Fitting an antibody Fv to the surface of SarA

The surface this antibody covers is largely polar, built from helices, short stretches of strand and the loops between them. One side is rich in aspartate and glutamate, while the other is a helix bearing glutamine, lysine and arginine. It belongs to SarA, a transcriptional regulator from Staphylococcus aureus.

Target sequence: AITKINDCFELLSMVTYADKLKSLIKKEFSISFEEFAVLTYISENKEKEYYLKDIINHLNYKQPQVVKAVKILSQEDYFDKKRNEHDERTVLILVNAQQRKKIESLLSRVNKRITEANNEIEL

Starting Fv: VH: QITLKESGPTLVKPTQTLTLTCSFSGFPLSELKGGAGWIRQPPGKALEWLALISVRGIKSHTTSLKTRLTISKDTSKNQVVLTMTNMDPVDTATYYCARFRNSYYDGGPGFNIWGQGTTVTVSS VL: ELVLTQPPSVSAAPGQKVTISCSGSSSLTDDDVISWYQQLPGTAPKLLIYDNNKRPSGIPDRFSGSKSGTSATLGITGLQTGDEADYYCGTTDYDKEAHVFGGGTELTVL

Predicted starting complex, target first:
Amino acid sequence: AITKINDCFELLSMVTYADKLKSLIKKEFSISFEEFAVLTYISENKEKEYYLKDIINHLNYKQPQVVKAVKILSQEDYFDKKRNEHDERTVLILVNAQQRKKIESLLSRVNKRITEANNEIEL
Amino acid sequence: QITLKESGPTLVKPTQTLTLTCSFSGFPLSELKGGAGWIRQPPGKALEWLALISVRGIKSHTTSLKTRLTISKDTSKNQVVLTMTNMDPVDTATYYCARFRNSYYDGGPGFNIWGQGTTVTVSS
Amino acid sequence: ELVLTQPPSVSAAPGQKVTISCSGSSSLTDDDVISWYQQLPGTAPKLLIYDNNKRPSGIPDRFSGSKSGTSATLGITGLQTGDEADYYCGTTDYDKEAHVFGGGTELTVL
């Protein structure tokens, strides 16, 4: 469970710890944190198709940041994008079985590295 | 129509560094989806995957040769480059450049476009 | 370690059917997919089958693929002398971030 923050020192310590983990993920896995967030959403919400608007609405990032992340992830073959054939304003994210395996493999490696980093990061 | 062409030296002496270039025609590398990489084939032997670089520059290398391989791309020249250090006669092979995709629309995973290959001999 | 094993050679007469097997090590799972490549003499490999059983545009339907468990099969019917080639299976090991080829199978049409 996440412990609530009770004073200025705890807030700074928590943010400092999180920033170190974010930097580690970016450096070692060569993904932006926005891309990591999109992939985590897809991993947590297993479907074959996703509406881009639902991903945008779920994440605590501005729409241009999420759109950029989705473009890059699509170019990397983590999933495909297409316009809905019945509503061209709607953008769909399509995840085939091998793309899901690629996503889950990356996140599994990130999880292992986070666990290792818990013993290395000085607060 | 996307085509790939390998270029580089055909003869290399042991211990030297090999540099091979894969030139893309018919498609800008800056807009490439998926990845591009290198596979080699010693005379009369099987294909061996060496390295791959994705559109954003994420790299992977076969584990056994990782310390000897560097893969990079130059989007201004539309090229992917492989460097392999400390060449040995056992590295004599035909080296292929190939494009890798895994896409809902293109299928995969698979190497769906290949260059013609360039034969590299490592000999004194 | 993910390893793909193929017979070194197979042969059959023109007009007949042949199958080429590709056996994966225990690391290959039901979720993994197999691609097949044809390498005609003196040429580069060409993608023949992807996603276990799908053909790229331009590949005739006498080439087919299947996968069950850790084993995959390439089938060729109506054999032609132009089918003499080396055939390779391939897969992606996402955990190791690696691509793997089988050892290849030489098809002779007698």
């Amino acid at each position: 469970a996440i412990t609530k923050i009770n004073d200025c020192f705890e807030l700074l310590s928590m943010v400092t710890y999180a920033d170190k983990l974010k930097s580690l993920i970016k450096k070692e896995f060569s993904i932006s944190f926005e891309e990591f967030a999109v992939l985590t959403y897809i991993s947590e919400n297993k479907e074959k198709e996703y509406y881009l608007k639902d991903i945008i609405n779920h994440l605590n990032y501005k729409q241009p940041q999420v759109v950029k992340a989705v473009k890059i992830l699509s170019q990397e073959d983590y999933f495909d994008k297409k316009r809905n054939e019945h509503d061209e304003r709607t953008v769909l994210i399509l995840v085939n079985a091998q793309q899901r395996k690629k996503i889950e493999s990356l996140l599994s490696r990130v999880n292992k590295r986070i666990t290792e980093a818990n013993n290395e990061i000085e607060l | 129509q996307i085509t790939l062409k390998e270029s580089g030296p055909t003869l290399v002496k042991p211990t030297q560094t090999l540099t091979l270039t894969c030139s893309f025609s018919g498609f800008p590398l800056s807009e490439l989806k998926g990845g591009a990489g290198w596979i080699r084939q010693p005379p009369g032997k099987a294909l061996e995957w060496l390295a791959l670089i994705s559109v954003r520059g994420i790299k992977s290398h076969t584990t056994s040769l990782k310390t000897r391989l560097t893969i990079s791309k130059d989007t201004s020249k539309n090229q992917v480059v492989l460097t392999m250090t400390n060449m040995d006669p056992v590295d004599t092979a035909t080296y292929y450049c190939a494009r890798f995709r895994n896409s809902y629309y293109d299928g995969g995973p698979g190497f769906n476009i290949w260059g013609q290959g360039t034969t590299v001999t490592v000999s004194s | 370690e993910l390893v793909l094993t193929q017979p070194p050679s197979v042969s059959a007469a023109p007009g007949q059917k042949v199958t080429i097997s590709c056996s994966g090590s225990s690391s290959l799972t039901d979720d993994d997919v197999i691609s097949w490549y044809q390498q005609l003499p003196g040429t580069a490999p060409k993608l023949l089958i992807y996603d276990n059983n799908k053909r790229p545009s331009g590949i005739p339907d006498r080439f087919s693929g299947s996968k069950s468990g850790t084993s995959a099969t390439l089938g060729i019917t109506g054999l032609q002398t132009g089918d003499e080639a080396d055939y390779y299976c391939g897969t992606t090991d996402y955990d190791k971030e690696a691509h793997v080829f089988g050892g290849g199978t030489e098809l002779t049409v007698l």

Every structure here, and every verdict on whether binding rises, falls or holds, is computed rather than measured. Numbering runs sequentially along each chain, without an antibody scheme. Binder residues are marked VH or VL, and unmarked residues are SarA's. Each design is made from the best so far, the incumbent, and compared with it.

At the start, CDR-H1 and CDR-H2 meet the region around Gln75 and Glu76, CDR-H3 spans Asp77, Asp80 and Asn96, and the VL loops follow the helix from Gln98 to Arg109.

Q: Does changing VH arginine 56 to isoleucine and VL tyrosine 94 to glutamate make the Fv bind better?

A: No, predicted binding is far worse. In the incumbent, VH Arg56 of CDR-H2 forms a salt bridge with Glu35, hydrogen-bonds to the Ser30 backbone and lies against Ile72 and Glu76. VL Tyr94 of CDR-L3 rests on Lys101 and Lys102. The variant cannot be placed reliably on SarA, so its contacts are unknown and neither substitution can be singled out.

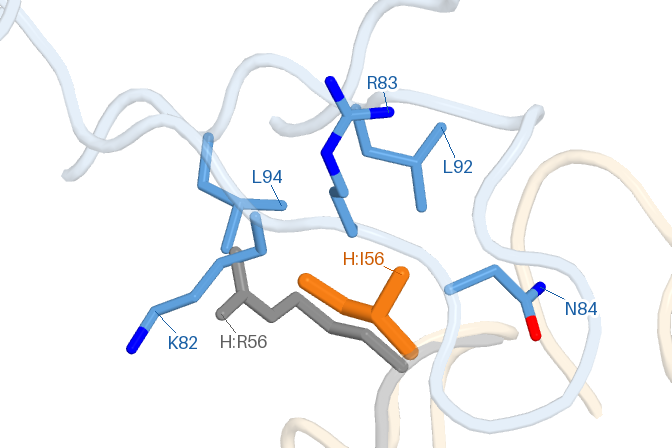
VH arginine 56 to isoleucine, with the old binder laid onto the new pose, the old side chain gray, the new one orange, and SarA's Lys82, Arg83, Asn84, Leu92 and Leu94 blue. Only one of the repeated predictions is pictured each time, with dashes for its possible hydrogen bonds; the discussion ignores those that don't recur across predictions.

Q: Should I expect VL aspartate 32 to alanine and VL glutamate 97 to glutamine to leave binding intact, or change it?

A: Expect a change for the better, making this the new incumbent. In CDR-L1, VL Ala32 gives up a salt bridge to Lys101, and neighbouring VL Asp31 takes it over. In CDR-L3, VL Gln97 stays against Arg109, with a hydrogen bond replacing the salt bridge. Exposed charge pairs may barely repay the cost of shedding water, though the two substitutions' shares are unknown.

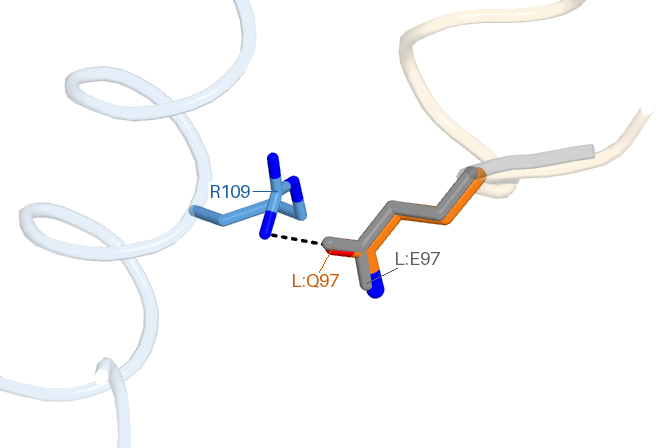
VL glutamate 97 to glutamine, beside SarA's Arg109.

Q: Does the variant with VH arginine 101 to serine and VH tyrosine 104 to serine bind more tightly than the incumbent?

A: No; modelled binding is weaker. Both CDR-H3 side chains shrink. VH Ser101 hardly reaches Asp77, with which the arginine forms a salt bridge. VH Ser104 hydrogen-bonds to Asn96 but lacks the tyrosine's spread across Asp80, Leu94 and Val95. Either loss could be responsible.

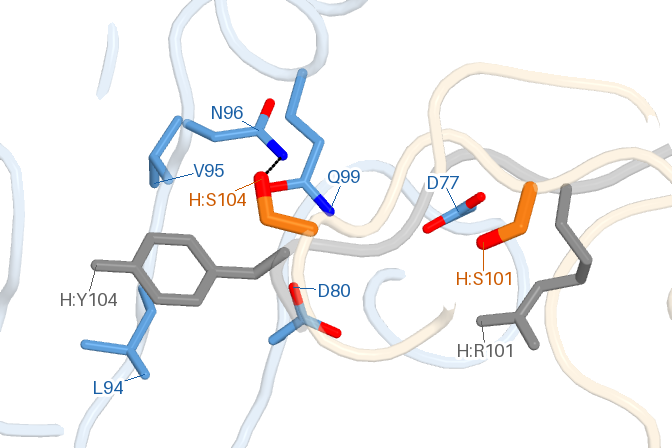
VH arginine 101 and VH tyrosine 104 to serine, with SarA's Asp77, Asp80, Leu94 and Asn96.

Q: Does VH tyrosine 104 to asparagine, alone, improve binding?

A: Yes, predicted binding goes up, and the substitution is kept. VH Asn104 touches only Asn96, while nearby VH Asn102 settles against Asp77 and gains a backbone hydrogen bond to Asn96. The ring appears dispensable, perhaps because a smaller residue lets the loop sit better. That casts suspicion on the loss of VH Arg101 in the previous design.

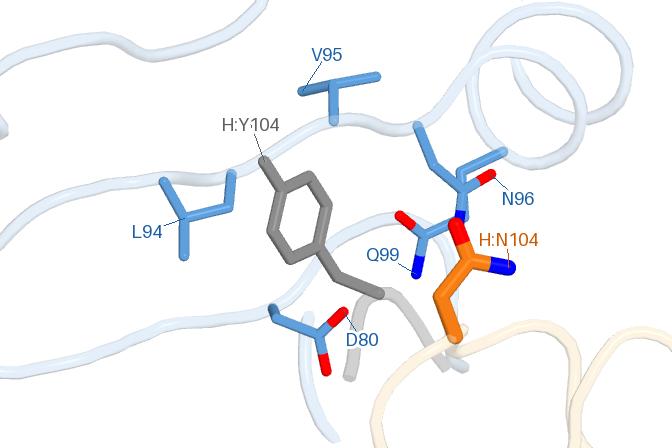
VH tyrosine 104 to asparagine, with SarA's Asp80, Leu94, Val95 and Asn96.

Q: Should I expect VL tyrosine 94 to phenylalanine to preserve binding or alter it?

A: Expect it to stay about the same, so the incumbent stands. VL Phe94 still lies against Gln98, Lys101 and Lys102 and keeps the backbone hydrogen bond to Ser105. The ring and backbone seem to do the work here, with little help from the hydroxyl.

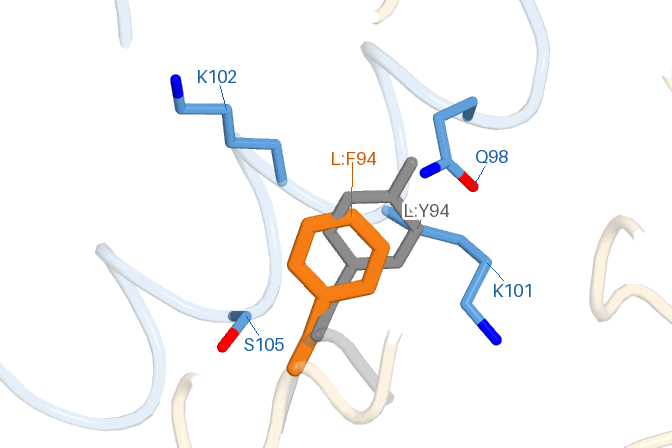
VL tyrosine 94 to phenylalanine, with SarA's Gln98, Lys101, Lys102 and Ser105.

Q: Is binding tighter with VH serine 54 to threonine, VH arginine 101 to serine and VL alanine 32 to aspartate?

A: No; it is computed to be weaker. VH Thr54 in CDR-H2 preserves the hydrogen bond to Glu76. VH Ser101 offers Asp77 a hydrogen bond in place of a salt bridge, and VL Asp32 reclaims Lys101 at the expense of VL Asp31. Losing the positive charge beside Asp77 is again a plausible cost, but it is not isolated.

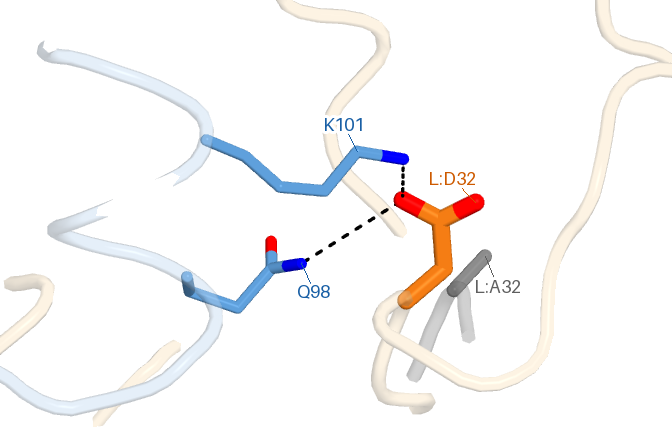
VL alanine 32 to aspartate, with SarA's Gln98 and Lys101.

Q: Do VH phenylalanine 100 to methionine and VH proline 109 to histidine make the Fv bind better?

A: No, it is predicted to bind far worse. In CDR-H3, VH Phe100 only grazes Asp77, and methionine makes no lasting contact. VH Pro109 rests on Gln98, whereas histidine hydrogen-bonds to Asp77. The Fv shifts, and CDR-H1 loses its hold on Gln75. The original pair may matter mostly for shaping the loop.

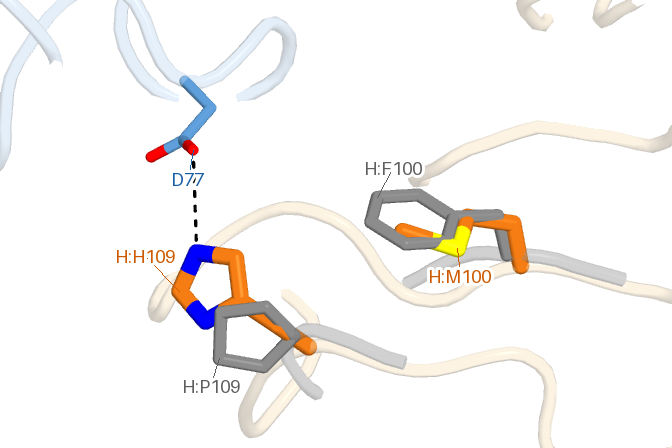
VH proline 109 to histidine and VH phenylalanine 100 to methionine near SarA's Asp77, with the old binder laid onto the new pose.

Q: Should I expect VH arginine 56 to methionine, VH arginine 101 to asparagine and VL threonine 29 to glutamate to leave binding intact, or change it?

A: Expect a large change for the worse. The substitutions remove the charges that pair with Glu35 and Asp77, along with the CDR-L1 hydroxyl that bonds to Lys101. No trustworthy pose emerges, but stripping both arginines from opposite an acidic patch is a likely cause.

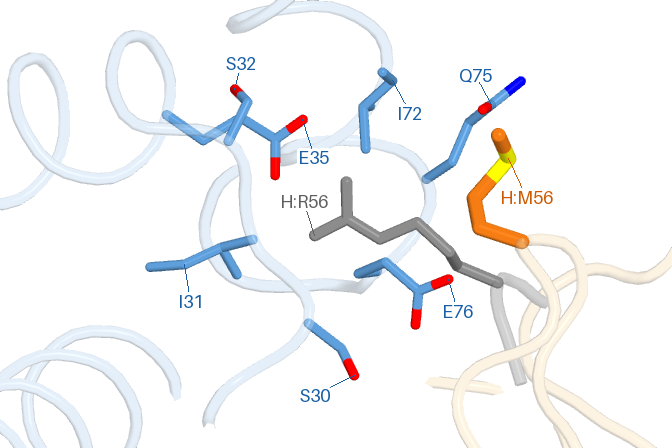
VH arginine 56 to methionine, with SarA's Ser30, Glu35, Ile72 and Glu76.

Q: Does the VH serine 54 to histidine variant hold SarA more tightly than the incumbent?

A: No; predicted binding is far weaker. The serine hydroxyl hydrogen-bonds to Glu76, while histidine merely brushes Glu76 and Lys102. New contacts elsewhere do not compensate. As the only substitution, it suggests that this position needs a compact donor and cannot aim a bulky ring at the carboxylate.

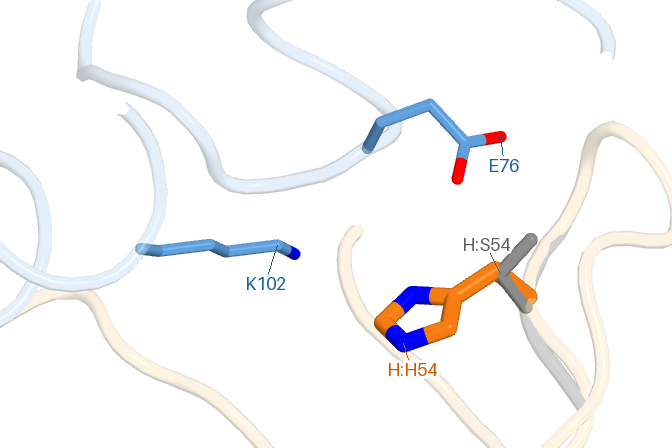
VH serine 54 to histidine, with SarA's Glu76 and Lys102.

Q: Does binding improve with VH valine 55 to aspartate, VH phenylalanine 100 to tyrosine and VL aspartate 31 to serine?

A: No, modelled binding is far worse. VH Val55 sits lightly by Gln75 and Glu76, where aspartate finds no stable partner and may be repelled. VH Tyr100 grazes Gln98 instead of Asp77. VL Ser31 touches Ala97 and Lys101 but loses the salt bridge. The pose moves and the CDR-H1 contacts with Gln75 disappear, so blame is hard to assign.

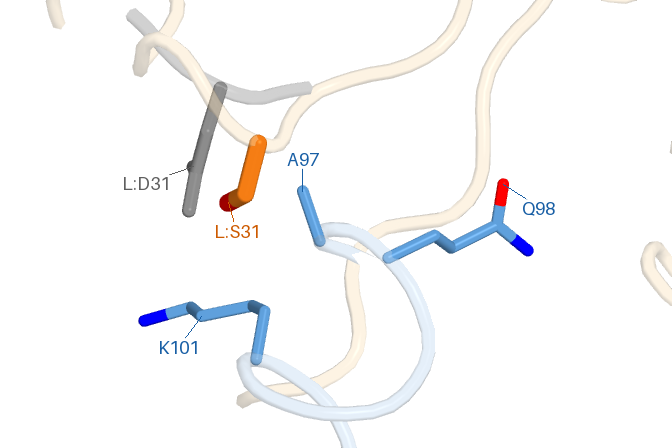
VL aspartate 31 to serine near SarA's Ala97, Gln98 and Lys101, with the old binder laid onto the new pose.

Q: Should I expect VH tyrosine 105 to aspartate and VL tyrosine 94 to phenylalanine to preserve binding or alter it?

A: Expect it to get worse. VH Tyr105 of CDR-H3 lies across the strand residues Asp80, Lys82 and Leu94. Aspartate gains a salt bridge to Lys82, but sacrifices that packing and brings negative charge close to Asp80. VL Phe94 stays on Lys101 and Lys102 and is neutral when tried alone, so the aspartate is the probable cause.

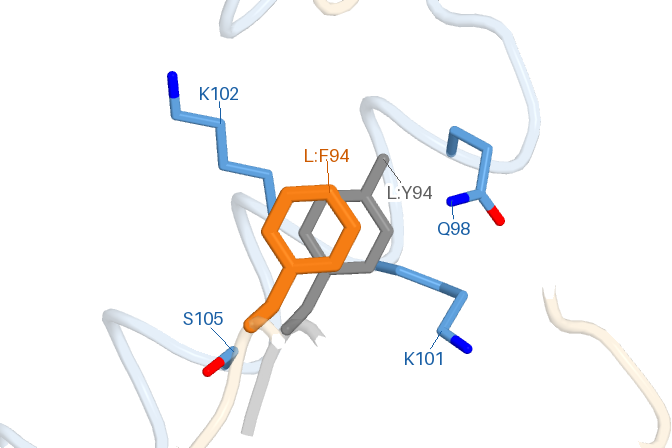
VL tyrosine 94 to phenylalanine in this design, beside SarA's Gln98, Lys101, Lys102 and Ser105.

Q: Is binding tighter with VH asparagine 104 to threonine, VL alanine 32 to aspartate and VL glutamine 97 to glutamate?

A: No; it is predicted to be weaker. VH Thr104 touches Asn96 as asparagine does. The restored VL carboxylates regain their salt bridges to Lys101 and Arg109, while VL Asp31 loses its own. This agrees with the earlier gain from neutralizing the pair, although the threonine may also contribute.

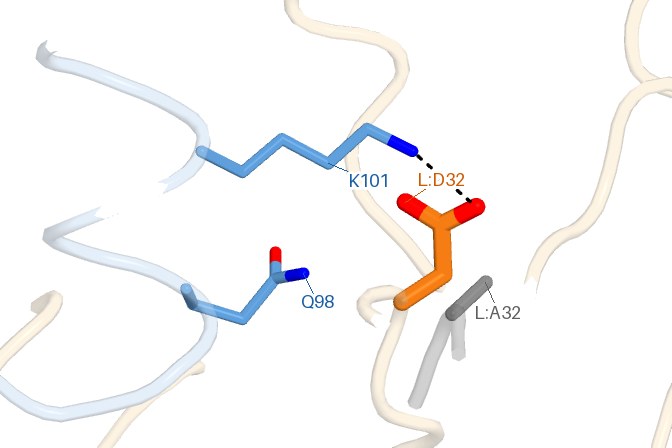
VL alanine 32 to aspartate in this design, beside SarA's Gln98 and Lys101.

Q: Does VH serine 103 to tyrosine make the Fv bind better?

A: No, computed binding is far worse. This CDR-H3 serine hydrogen-bonds to Asp80, and with tyrosine there the Fv finds no dependable placement. The ring probably cannot fit where the short hydroxyl side chain does, though there are no reliable new contacts to confirm it.

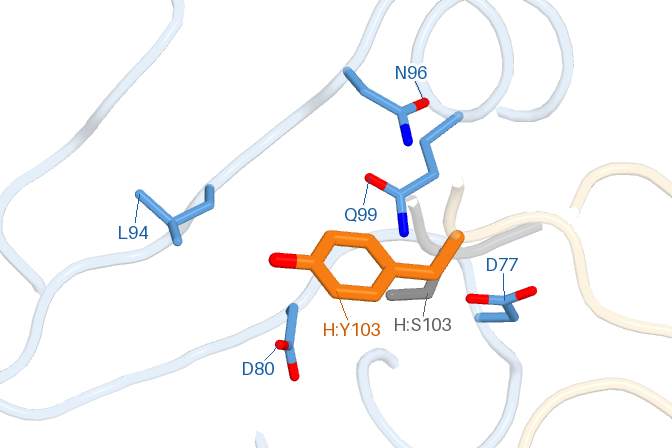
VH serine 103 to tyrosine, with SarA's Asp77, Asp80, Leu94 and Asn96.

Q: Should I expect VH asparagine 102 to leucine, VH asparagine 104 to serine and VL leucine 28 to asparagine to leave binding intact, or change it?

A: Expect a slight change for the better, and all three are carried forward. VH Leu102 retains the backbone hydrogen bonds to Asp77 and Asn96 and extends its packing to Gln98 and Lys102, whose long side chains offer nonpolar surface. VH Ser104 turns a simple touch on Asn96 into a hydrogen bond. VL position 28, in CDR-L1, has no consistent contact before or after. Some contacts lapse, including VH Pro109 with Gln98, and no single substitution can claim the small gain.

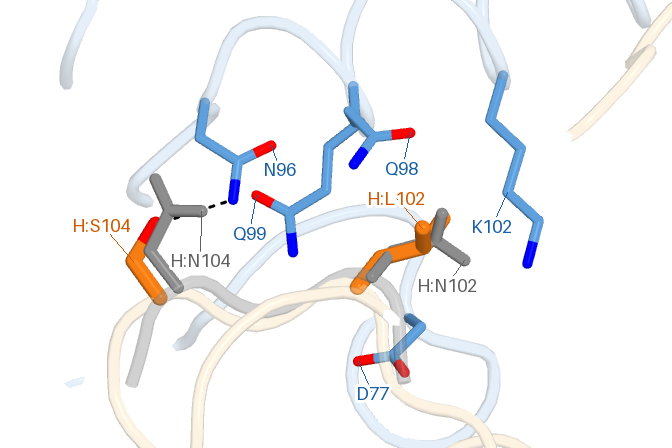
VH asparagine 102 to leucine and VH asparagine 104 to serine, with SarA's Asp77, Asn96, Gln98 and Lys102.

Q: Does the variant with VH arginine 56 to alanine and VL tyrosine 94 to histidine bind more tightly than the incumbent?

A: No; modelled binding is far weaker. VL His94 reproduces the tyrosine's contacts with Gln98, Lys101, Lys102 and Ser105. VH Ala56 still meets Glu76 but loses the Glu35 salt bridge and the contact with Ile72, which makes the missing arginine the likelier explanation.

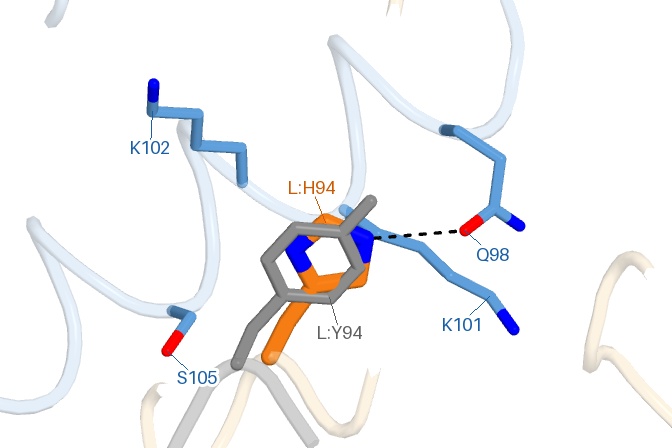
VL tyrosine 94 to histidine, with SarA's Gln98, Lys101, Lys102 and Ser105.

Q: Do VH valine 55 to arginine, VH arginine 101 to lysine and VL aspartate 95 to leucine improve binding?

A: No, predicted binding falls sharply. VH Arg55 now leans on Gln75, while CDR-H1 loses its contacts there. VH Lys101 keeps the charge but not the salt bridge to Asp77, and VL Leu95 in CDR-L3 drops the hydrogen bond to Ser105. Any of these could contribute.

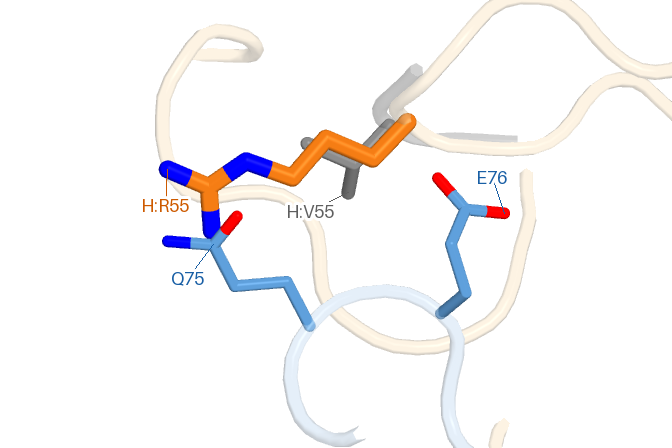
VH valine 55 to arginine, with SarA's Gln75 and Glu76.

Q: Should I expect VL aspartate 31 to glutamate to preserve binding or alter it?

A: Expect essentially no change, so the substitution is not kept. VL Glu31 maintains the backbone hydrogen bond to Lys101, and its longer side chain adds a salt bridge. Pairing charges with this lysine seems to be worth little.

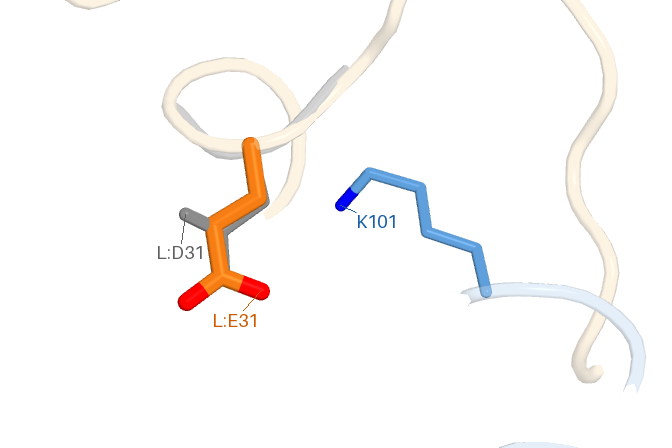
VL aspartate 31 to glutamate, beside SarA's Lys101.

The best design overall differs from the start by VH asparagine 102 to leucine, VH tyrosine 104 to serine, VL leucine 28 to asparagine, VL aspartate 32 to alanine and VL glutamate 97 to glutamine. It is predicted to bind far better than the starting Fv, with a confidently modelled interface.

Final Fv: VH: QITLKESGPTLVKPTQTLTLTCSFSGFPLSELKGGAGWIRQPPGKALEWLALISVRGIKSHTTSLKTRLTISKDTSKNQVVLTMTNMDPVDTATYYCARFRLSSYDGGPGFNIWGQGTTVTVSS VL: ELVLTQPPSVSAAPGQKVTISCSGSSSNTDDAVISWYQQLPGTAPKLLIYDNNKRPSGIPDRFSGSKSGTSATLGITGLQTGDEADYYCGTTDYDKQAHVFGGGTELTVL

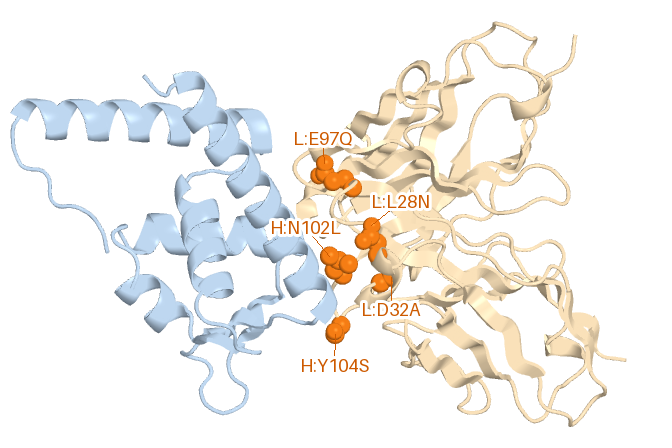
The whole final complex, with SarA pale blue, the Fv pale orange and side chains that differ from the start as orange spheres.

On SarA's acidic side, the predictions favor VH Arg56 facing Glu35 and VH Arg101 facing Asp77. Every design replacing either fares worse, though always alongside other substitutions. They also favor small hydroxyl side chains at VH 54 and VH 103, bonding to Glu76 and Asp80, and an aromatic ring at VH 105 over the strands. VH 104 appears to suit a small polar residue near Asn96, and VH 102 accommodates leucine.

Along the basic helix, the predictions favor a ring at VL 94 and a neutral pair at VL 32 and VL 97, with no evident reward for extra salt bridges. They argue against bulky rings at VH 54 or VH 103 and against carboxylates beside SarA's own acids. More tentatively, they favor leaving VH Val55, VH Phe100 and VH Pro109 alone, since the designs that alter them lose the CDR-H1 hold on Gln75.